A binder for this site had to satisfy charged and aromatic groups at once. The target, a PadR N-terminal domain-containing transcription regulator from Candidatus Woesearchaeota, offered a helix that mixed arginine and lysine with tyrosine, beside strands and a tryptophan-bearing loop. The problem was to pair the charges while covering the rings.

Target sequence: MLNSMGGKGPGRPVRSAVRENLVELLFFLGKSHGYQLYSLYCRVFPRVTRRAVYYQLKRGLELGFFRVSEVEIRPGNYSWGQTAERVVYALTDKVRPVGDARVKKQLNTLKS

Starting minibinder: SDDDDDEDDREFDRFEKVVKRIFREYFRKGKDGGKISEEEFEEAENEAFDHFFNRMIRRGDDDDDDD

A model of the two together, with the target as the first chain:
Amino acid sequence: MLNSMGGKGPGRPVRSAVRENLVELLFFLGKSHGYQLYSLYCRVFPRVTRRAVYYQLKRGLELGFFRVSEVEIRPGNYSWGQTAERVVYALTDKVRPVGDARVKKQLNTLKS
Amino acid sequence: SDDDDDEDDREFDRFEKVVKRIFREYFRKGKDGGKISEEEFEEAENEAFDHFFNRMIRRGDDDDDDD
């Protein structure tokens, strides 16, 4: 986060409330894939677009805040073919989760 | 200034078109009996979106199938 640069044509900010919320989700979940993260995001936090969540997953990978923990290849009967890829995300040690107990409580409630 | 944000937006636009196309096909196939719930519909769309997003971040190449 920098106080530098006011400018015209601002890019997307380095800090993001959406990404911070994803950090909280991954902190309590340990690891999760994008479909689950988007679904849980919208149930725990004020709704955002699907693109906003997935964009921040991509940014987190680029910034080194998230890592690919594993890639699942799931067989099935999909409109696009016989398999689906699931990228499973986890945090790196570059992030400092807040550890909001309200998020944890909400996730435990949804799990039941 | 760099064009990274513009390229990201173009990539999202393009694969969202692919997801919309798959969604219409899924709807057509799954609605032959007119029996897909809103929940099933949302899950299918989210799963398709996730699949094509994952291809984008792992390979960065399959976006060019829009022939």

All structures and outcomes here were computed, and no affinity was measured. Substitutions always refer to the binder.

The 67-residue starting design met the target with two helices. On the first, D9, D13 and E16 formed salt bridges with target R51, while F12 lay against target R51, Y54 and Y55. The second ran across target R50 and Y54 and reached target W80 and the strand carrying E85.

Binding with E11Q/E45Y was predicted to improve. Binder E11 had only grazed target K58, whereas Q11 hydrogen-bonded to it. On the second helix, Y45 traded a salt bridge with target R50 for packing against it, a reminder that arginine's flat guanidinium group can suit a ring as well as an acid. Either substitution could have supplied the gain, and both were carried forward.

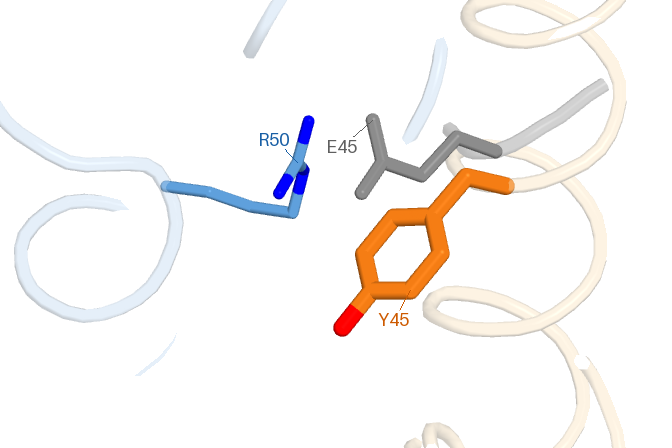
E45Y beside target R50, with the old side chain in gray, the new one in orange and target residues in blue. In every panel, a dashed line is a polar contact in that particular model; the text goes by what most predictions agree on, which may be fewer bonds.

Following Y45K/H51Y, the binder was expected to hold the target far less tightly than the best design so far. No reliable pose emerged, so only the old contacts offered clues. K45 would have brought a positive charge toward target R50. Binder H51 had hydrogen-bonded to target W80 and the backbone of E85, a niche where a longer tyrosine might not fit.

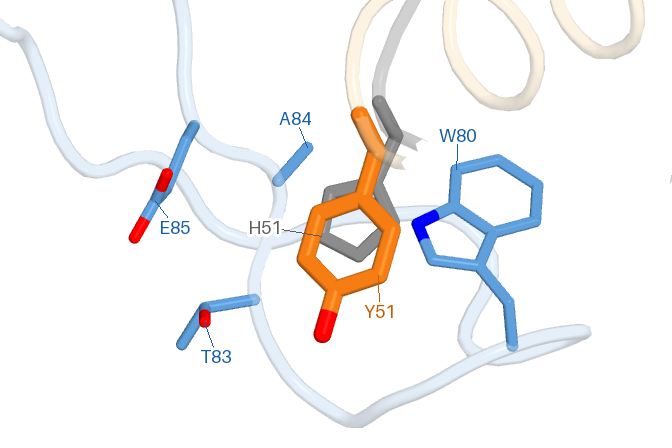
H51Y with target W80, T83, A84 and E85.

Predicted binding by the D13T/D50N/F53H variant trailed far behind the best design so far, again without a dependable pose. The substitutions removed the charge that paired with target R51, neutralized an aspartate that hydrogen-bonded to target Y54 and the Y35 backbone, and put a more polar ring where F53 had covered target Y54 and K58. Any of these could have been costly.

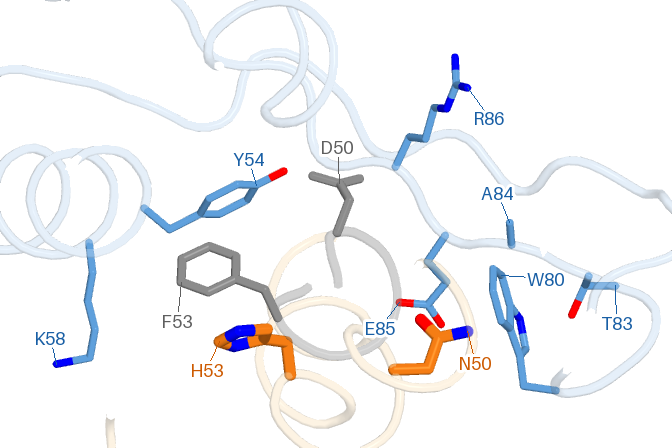
F53H and D50N, laid onto the earlier design's pose, with target Y54, K58, W80 and T83 through R86.

Next to the best design so far, the E43F/F52M variant was modelled to bind worse. Binder E43 had hardly reached target Y35, and F43 found no lasting partner. M52 lost the packing that F52 had made on target W80, perhaps because a flexible chain replaced a flat ring. The pose also shifted, taking binder D50 away from target Y35.

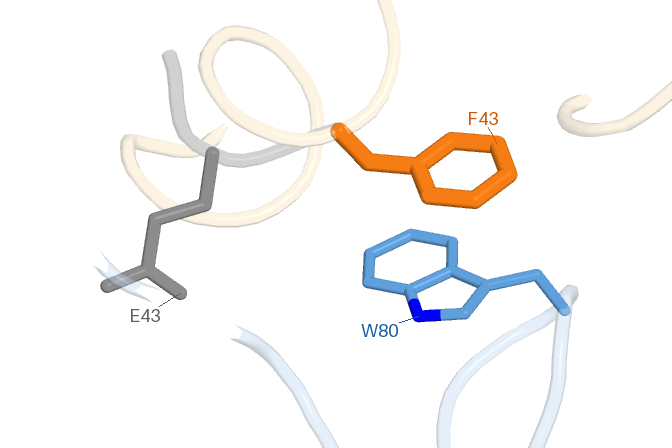
E43F near target W80, with the old binder laid onto the new pose.

Grafting D8E/E43S/D50E onto the best design so far greatly loosened its predicted grip. The variant could not be placed with confidence. Binder D8 had paired with target K58, D50 had bridged target Y35 and Y54, and E43 had been marginal. Both aspartate substitutions kept the charge but added a methylene, which suggested that reach mattered at one position or both.

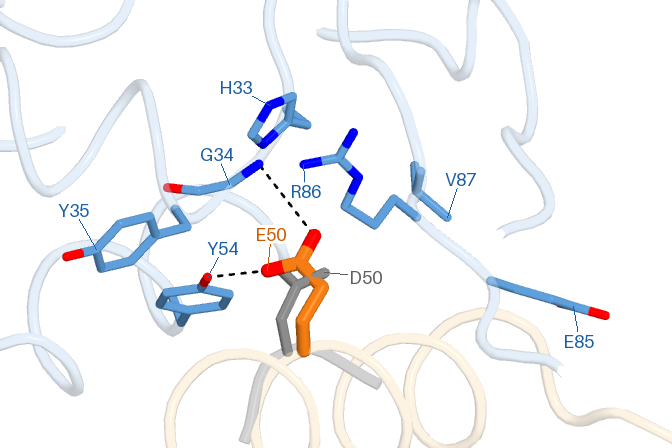
D50E among target H33, G34, Y35, Y54, E85, R86 and V87.

With I36Y/A44F/N54A, computed binding improved. Binder position 36, in a loop, stayed clear of the target, but F44 reached target S79 and W80, where alanine had made no stable contact. A54 gave up a hydrogen bond to the backbone of target E85 and packed on that residue instead, while binder H51 gained a backbone-to-backbone bond with it. Extra aromatic cover and a closer approach to the strand were both plausible reasons. All three substitutions were kept.

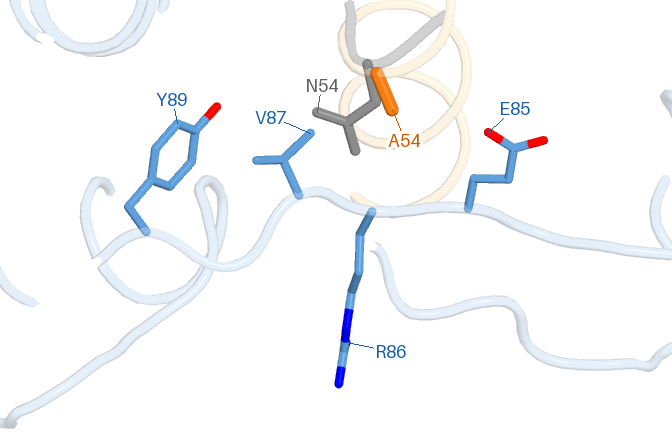
N54A beside target E85, R86, V87 and Y89.

After E47R/F52M/R58K, the binder was predicted to bind less tightly. Binder E47 had by then formed a salt bridge with target R74, so R47 set like charges together, despite hydrogen-bonding to target Y78. M52 again failed to hold target W80, while the new lysine preserved the salt bridge to target E85. The charge reversal and the lost ring were the likelier causes.

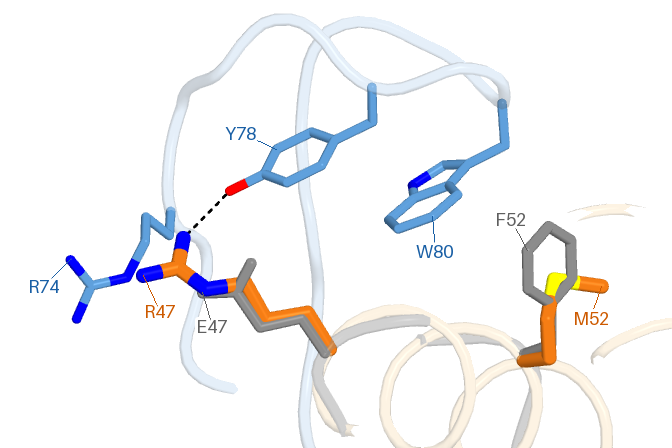
E47R and F52M with target R74, Y78 and W80.

Modelled binding by the D50F/R55E variant fell far short of the best design so far. Phenylalanine could not reproduce the hydrogen bonds of D50 to target Y35 and Y54, and in a shifted pose it lay on target V71 and V87. Binder N46 and H51 also lost hydrogen bonds to target Y35 and W80, respectively. Binder position 55 had no steady contact either way, which made D50F the stronger suspect.

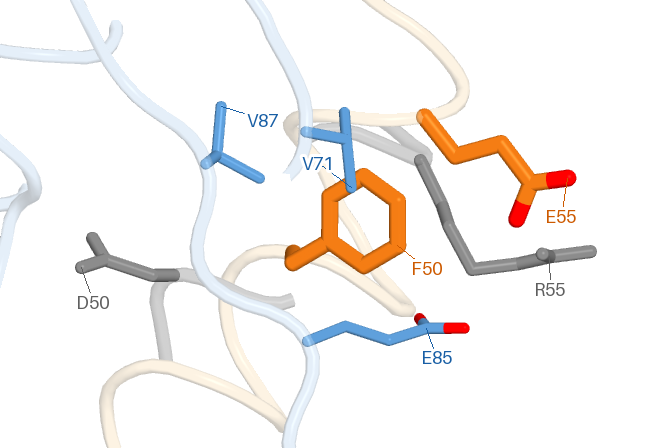
D50F and R55E with target V71, E85 and V87, the old binder laid onto the new pose.

Compared with the best design so far, the E47D/F49Y variant was predicted to bind better. The shorter D47 kept the salt bridge to target R74 and added both packing and a hydrogen bond with target Y78. Binder Y49 rested on target R50 and Y54, just as phenylalanine had. The new contacts pointed toward D47, although it was not tested alone, and the pair was carried forward.

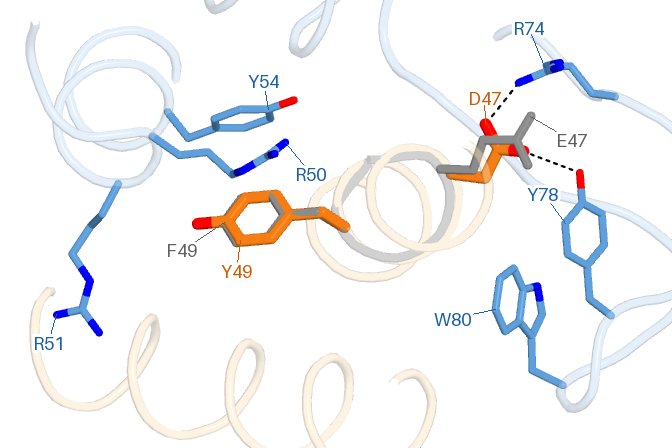
E47D and F49Y with target R50, R51, Y54, R74, Y78 and W80.

Adding D5E/D13T/E25R left the predicted grip about the same, so the substitutions were not adopted. Binder position 5 lost a faint contact with target Y55, and position 25 stayed off the interface. T13 replaced a salt bridge to target R51 with a hydrogen bond, probably tolerable because binder D9 and E16 remained nearby. In hindsight, this made D50N or F53H the likelier trouble in the earlier variant containing D13T.

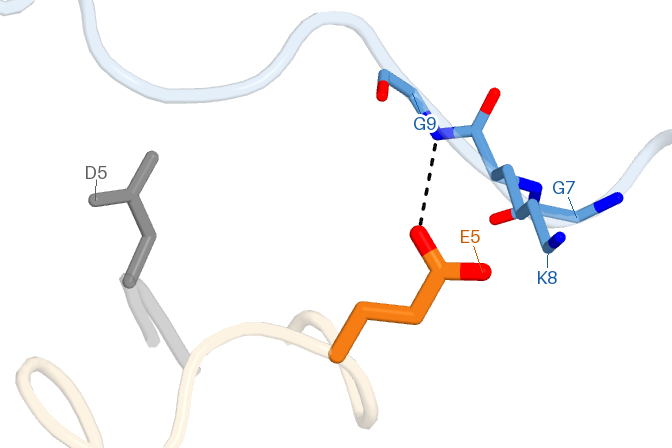
D5E near target G7, K8 and G9, with the old binder laid onto the new pose.

Binding with D5E/D9E was computed to hold roughly steady. Binder E5 again found no stable partner, while E9 kept the salt bridge to target R51 and added a hydrogen bond involving the backbone. This position seemed to accept either length of acid, and the best design so far was retained.

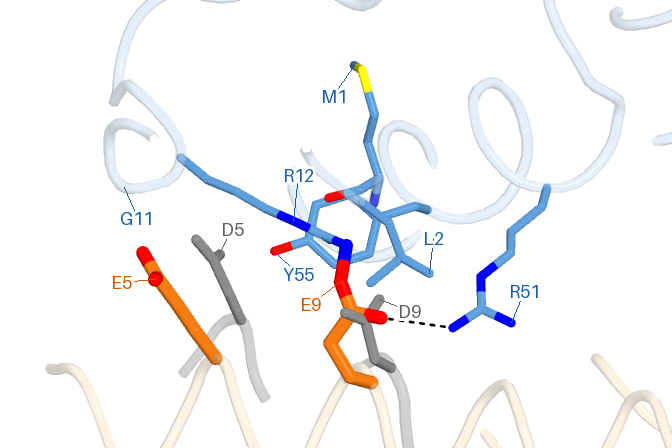
D9E and D5E with target M1, L2, G11, R12, R51 and Y55.

Following Y49F/R58M, the binder was expected to bind about as tightly as the best design so far, which stayed in place. Binder F49 still packed on target R50 and Y54, suggesting that the ring mattered more than the hydroxyl. M58 exchanged the salt bridge with target E85 for packing on target V71, so that ion pair appeared replaceable.

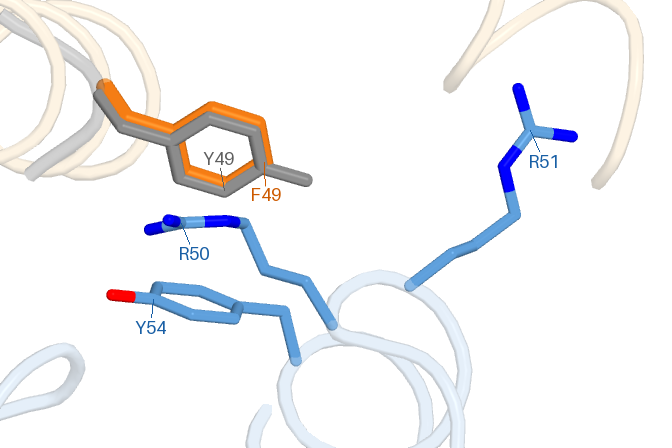
Y49F against target R50, R51 and Y54.

Predicted binding by the F12L/Y36F variant resembled that of the best design so far. Binder L12 left target Y54 but kept R51 and Y55 and reached K58, so an aliphatic side chain could apparently serve here. Binder position 36 remained out of contact, and neither substitution was kept.

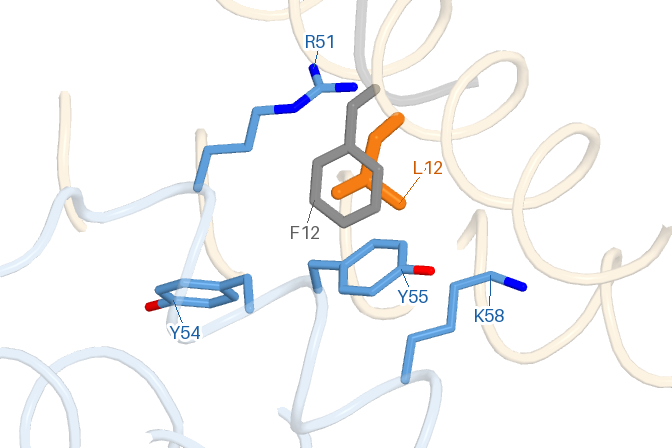
F12L with target R51, Y54, Y55 and K58.

Set against the best design so far, the F12L/N46P/D47E variant was modelled to bind far worse. This time binder L12 touched only target Y55. Proline erased the hydrogen bonds of N46 to target Y35 and R50 and, lacking a backbone NH, may have distorted the second helix. Binder E47 kept only packing on target Y78, and F44 came off target W80. Since leucine and glutamate had each been tolerated before, proline was the leading suspect.

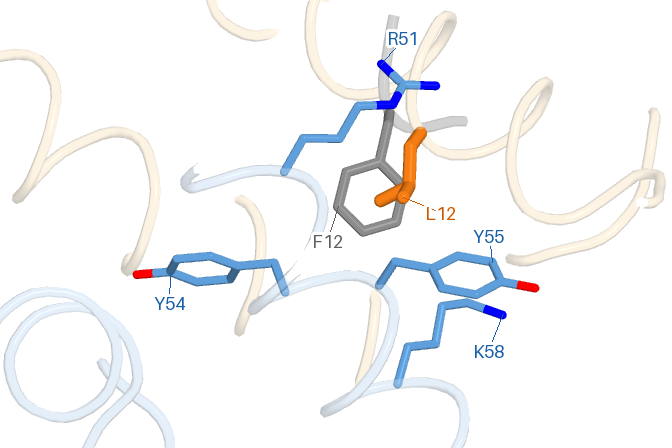
F12L amid target R51, Y54, Y55 and K58.

Introducing D8S/F53L loosened the predicted grip. Binder S8 still packed on target Y55 but lost the aspartate's hydrogen bond to it and the salt bridge to target K58. Relief from the nearby negative charge of target E62 apparently did not compensate. Binder L53 stayed on target Y54, although I57 slipped off target K58, so either substitution could have contributed.

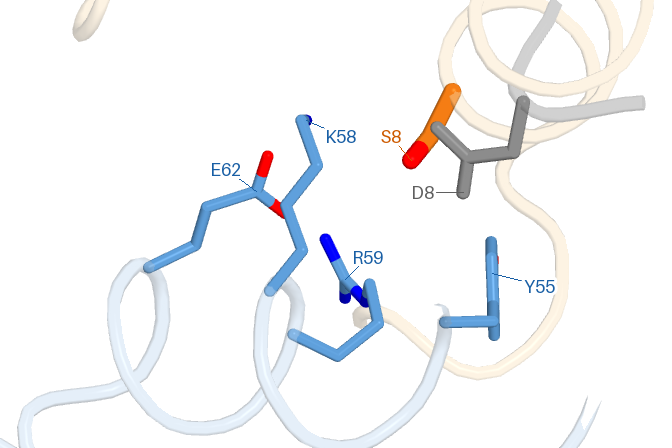
D8S with target Y55, K58, R59 and E62.

With D5H/F53L, computed binding worsened sharply. Binder H5 only brushed target Y55, as aspartate had, and L53 still touched target Y54, while I57 again lost target K58. These modest changes did not explain so large a drop. Still, both variants with L53 had fared poorly, hinting that the phenylalanine ring was worth keeping.

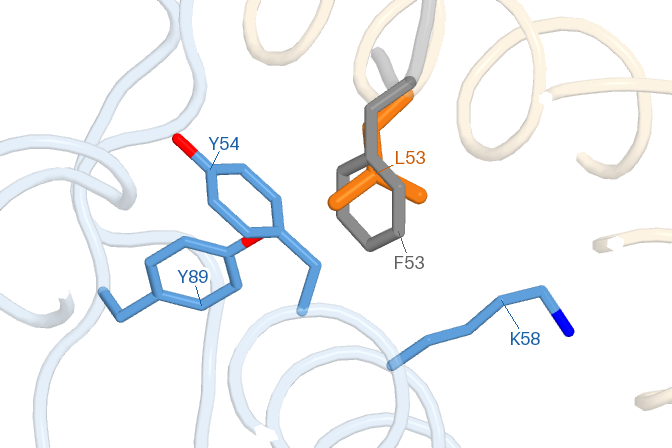
F53L with target Y54, K58 and Y89.

Following D8Y/D47Y/R58N, the binder was predicted to bind far less tightly, and no trustworthy pose was found. The substitutions removed the charges that had paired with target K58, R74 and E85. Because the last pairing had already seemed replaceable, swapping the two small acids for bulky rings was the more probable cause.

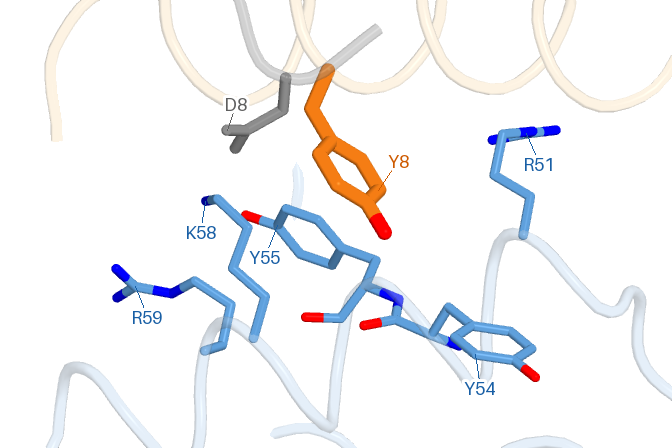
D8Y with target R51, Y54, Y55, K58 and R59.

The best design overall therefore combined E11Q/E45Y, I36Y/A44F/N54A and E47D/F49Y. It was predicted to bind far better than the starting design, with a confidently modelled interface.

Final sequence: SDDDDDEDDRQFDRFEKVVKRIFREYFRKGKDGGKYSEEEFEEFYNDAYDHFFARMIRRGDDDDDDD

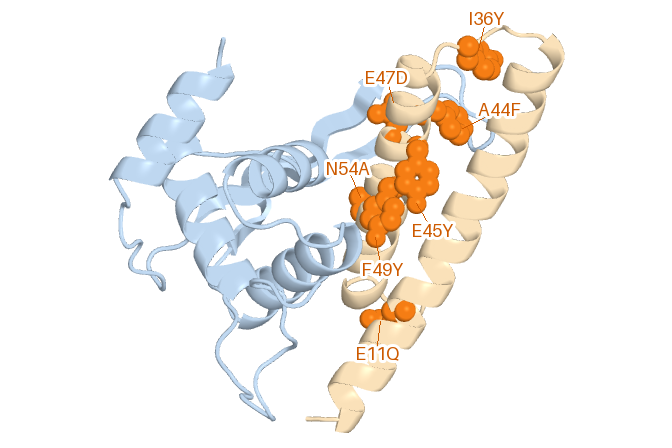
The final complex, with the target in pale blue, the binder in pale orange and side chains that differ from the start as orange spheres.

The predictions favored a binder whose second helix placed rings against the target's aromatic and arginine side chains: F44 and F52 on target W80, Y45 on target R50, tyrosine or phenylalanine at 49 on target R50 and Y54, and F53 on target Y54. Among these they favored compact polar residues, with N46 toward target Y35 and R50, D47 toward target R74 and Y78, D50 toward target Y54, and H51 between target W80 and the E85 backbone. A small alanine at binder position 54 suited the neighbouring strand.

On the first helix, the preferred arrangement was D8 and Q11 facing target K58, a hydrophobic residue at 12, and acids around target R51, with some freedom at 9 and 13. Binder position 58 also allowed some latitude. Although substitutions were always tested in combination, the predictions argued against positive charges facing target R50 or R74, proline at binder position 46, larger side chains at 8 or 51, any replacement tried for D50, and giving up the phenylalanines at 52 and 53.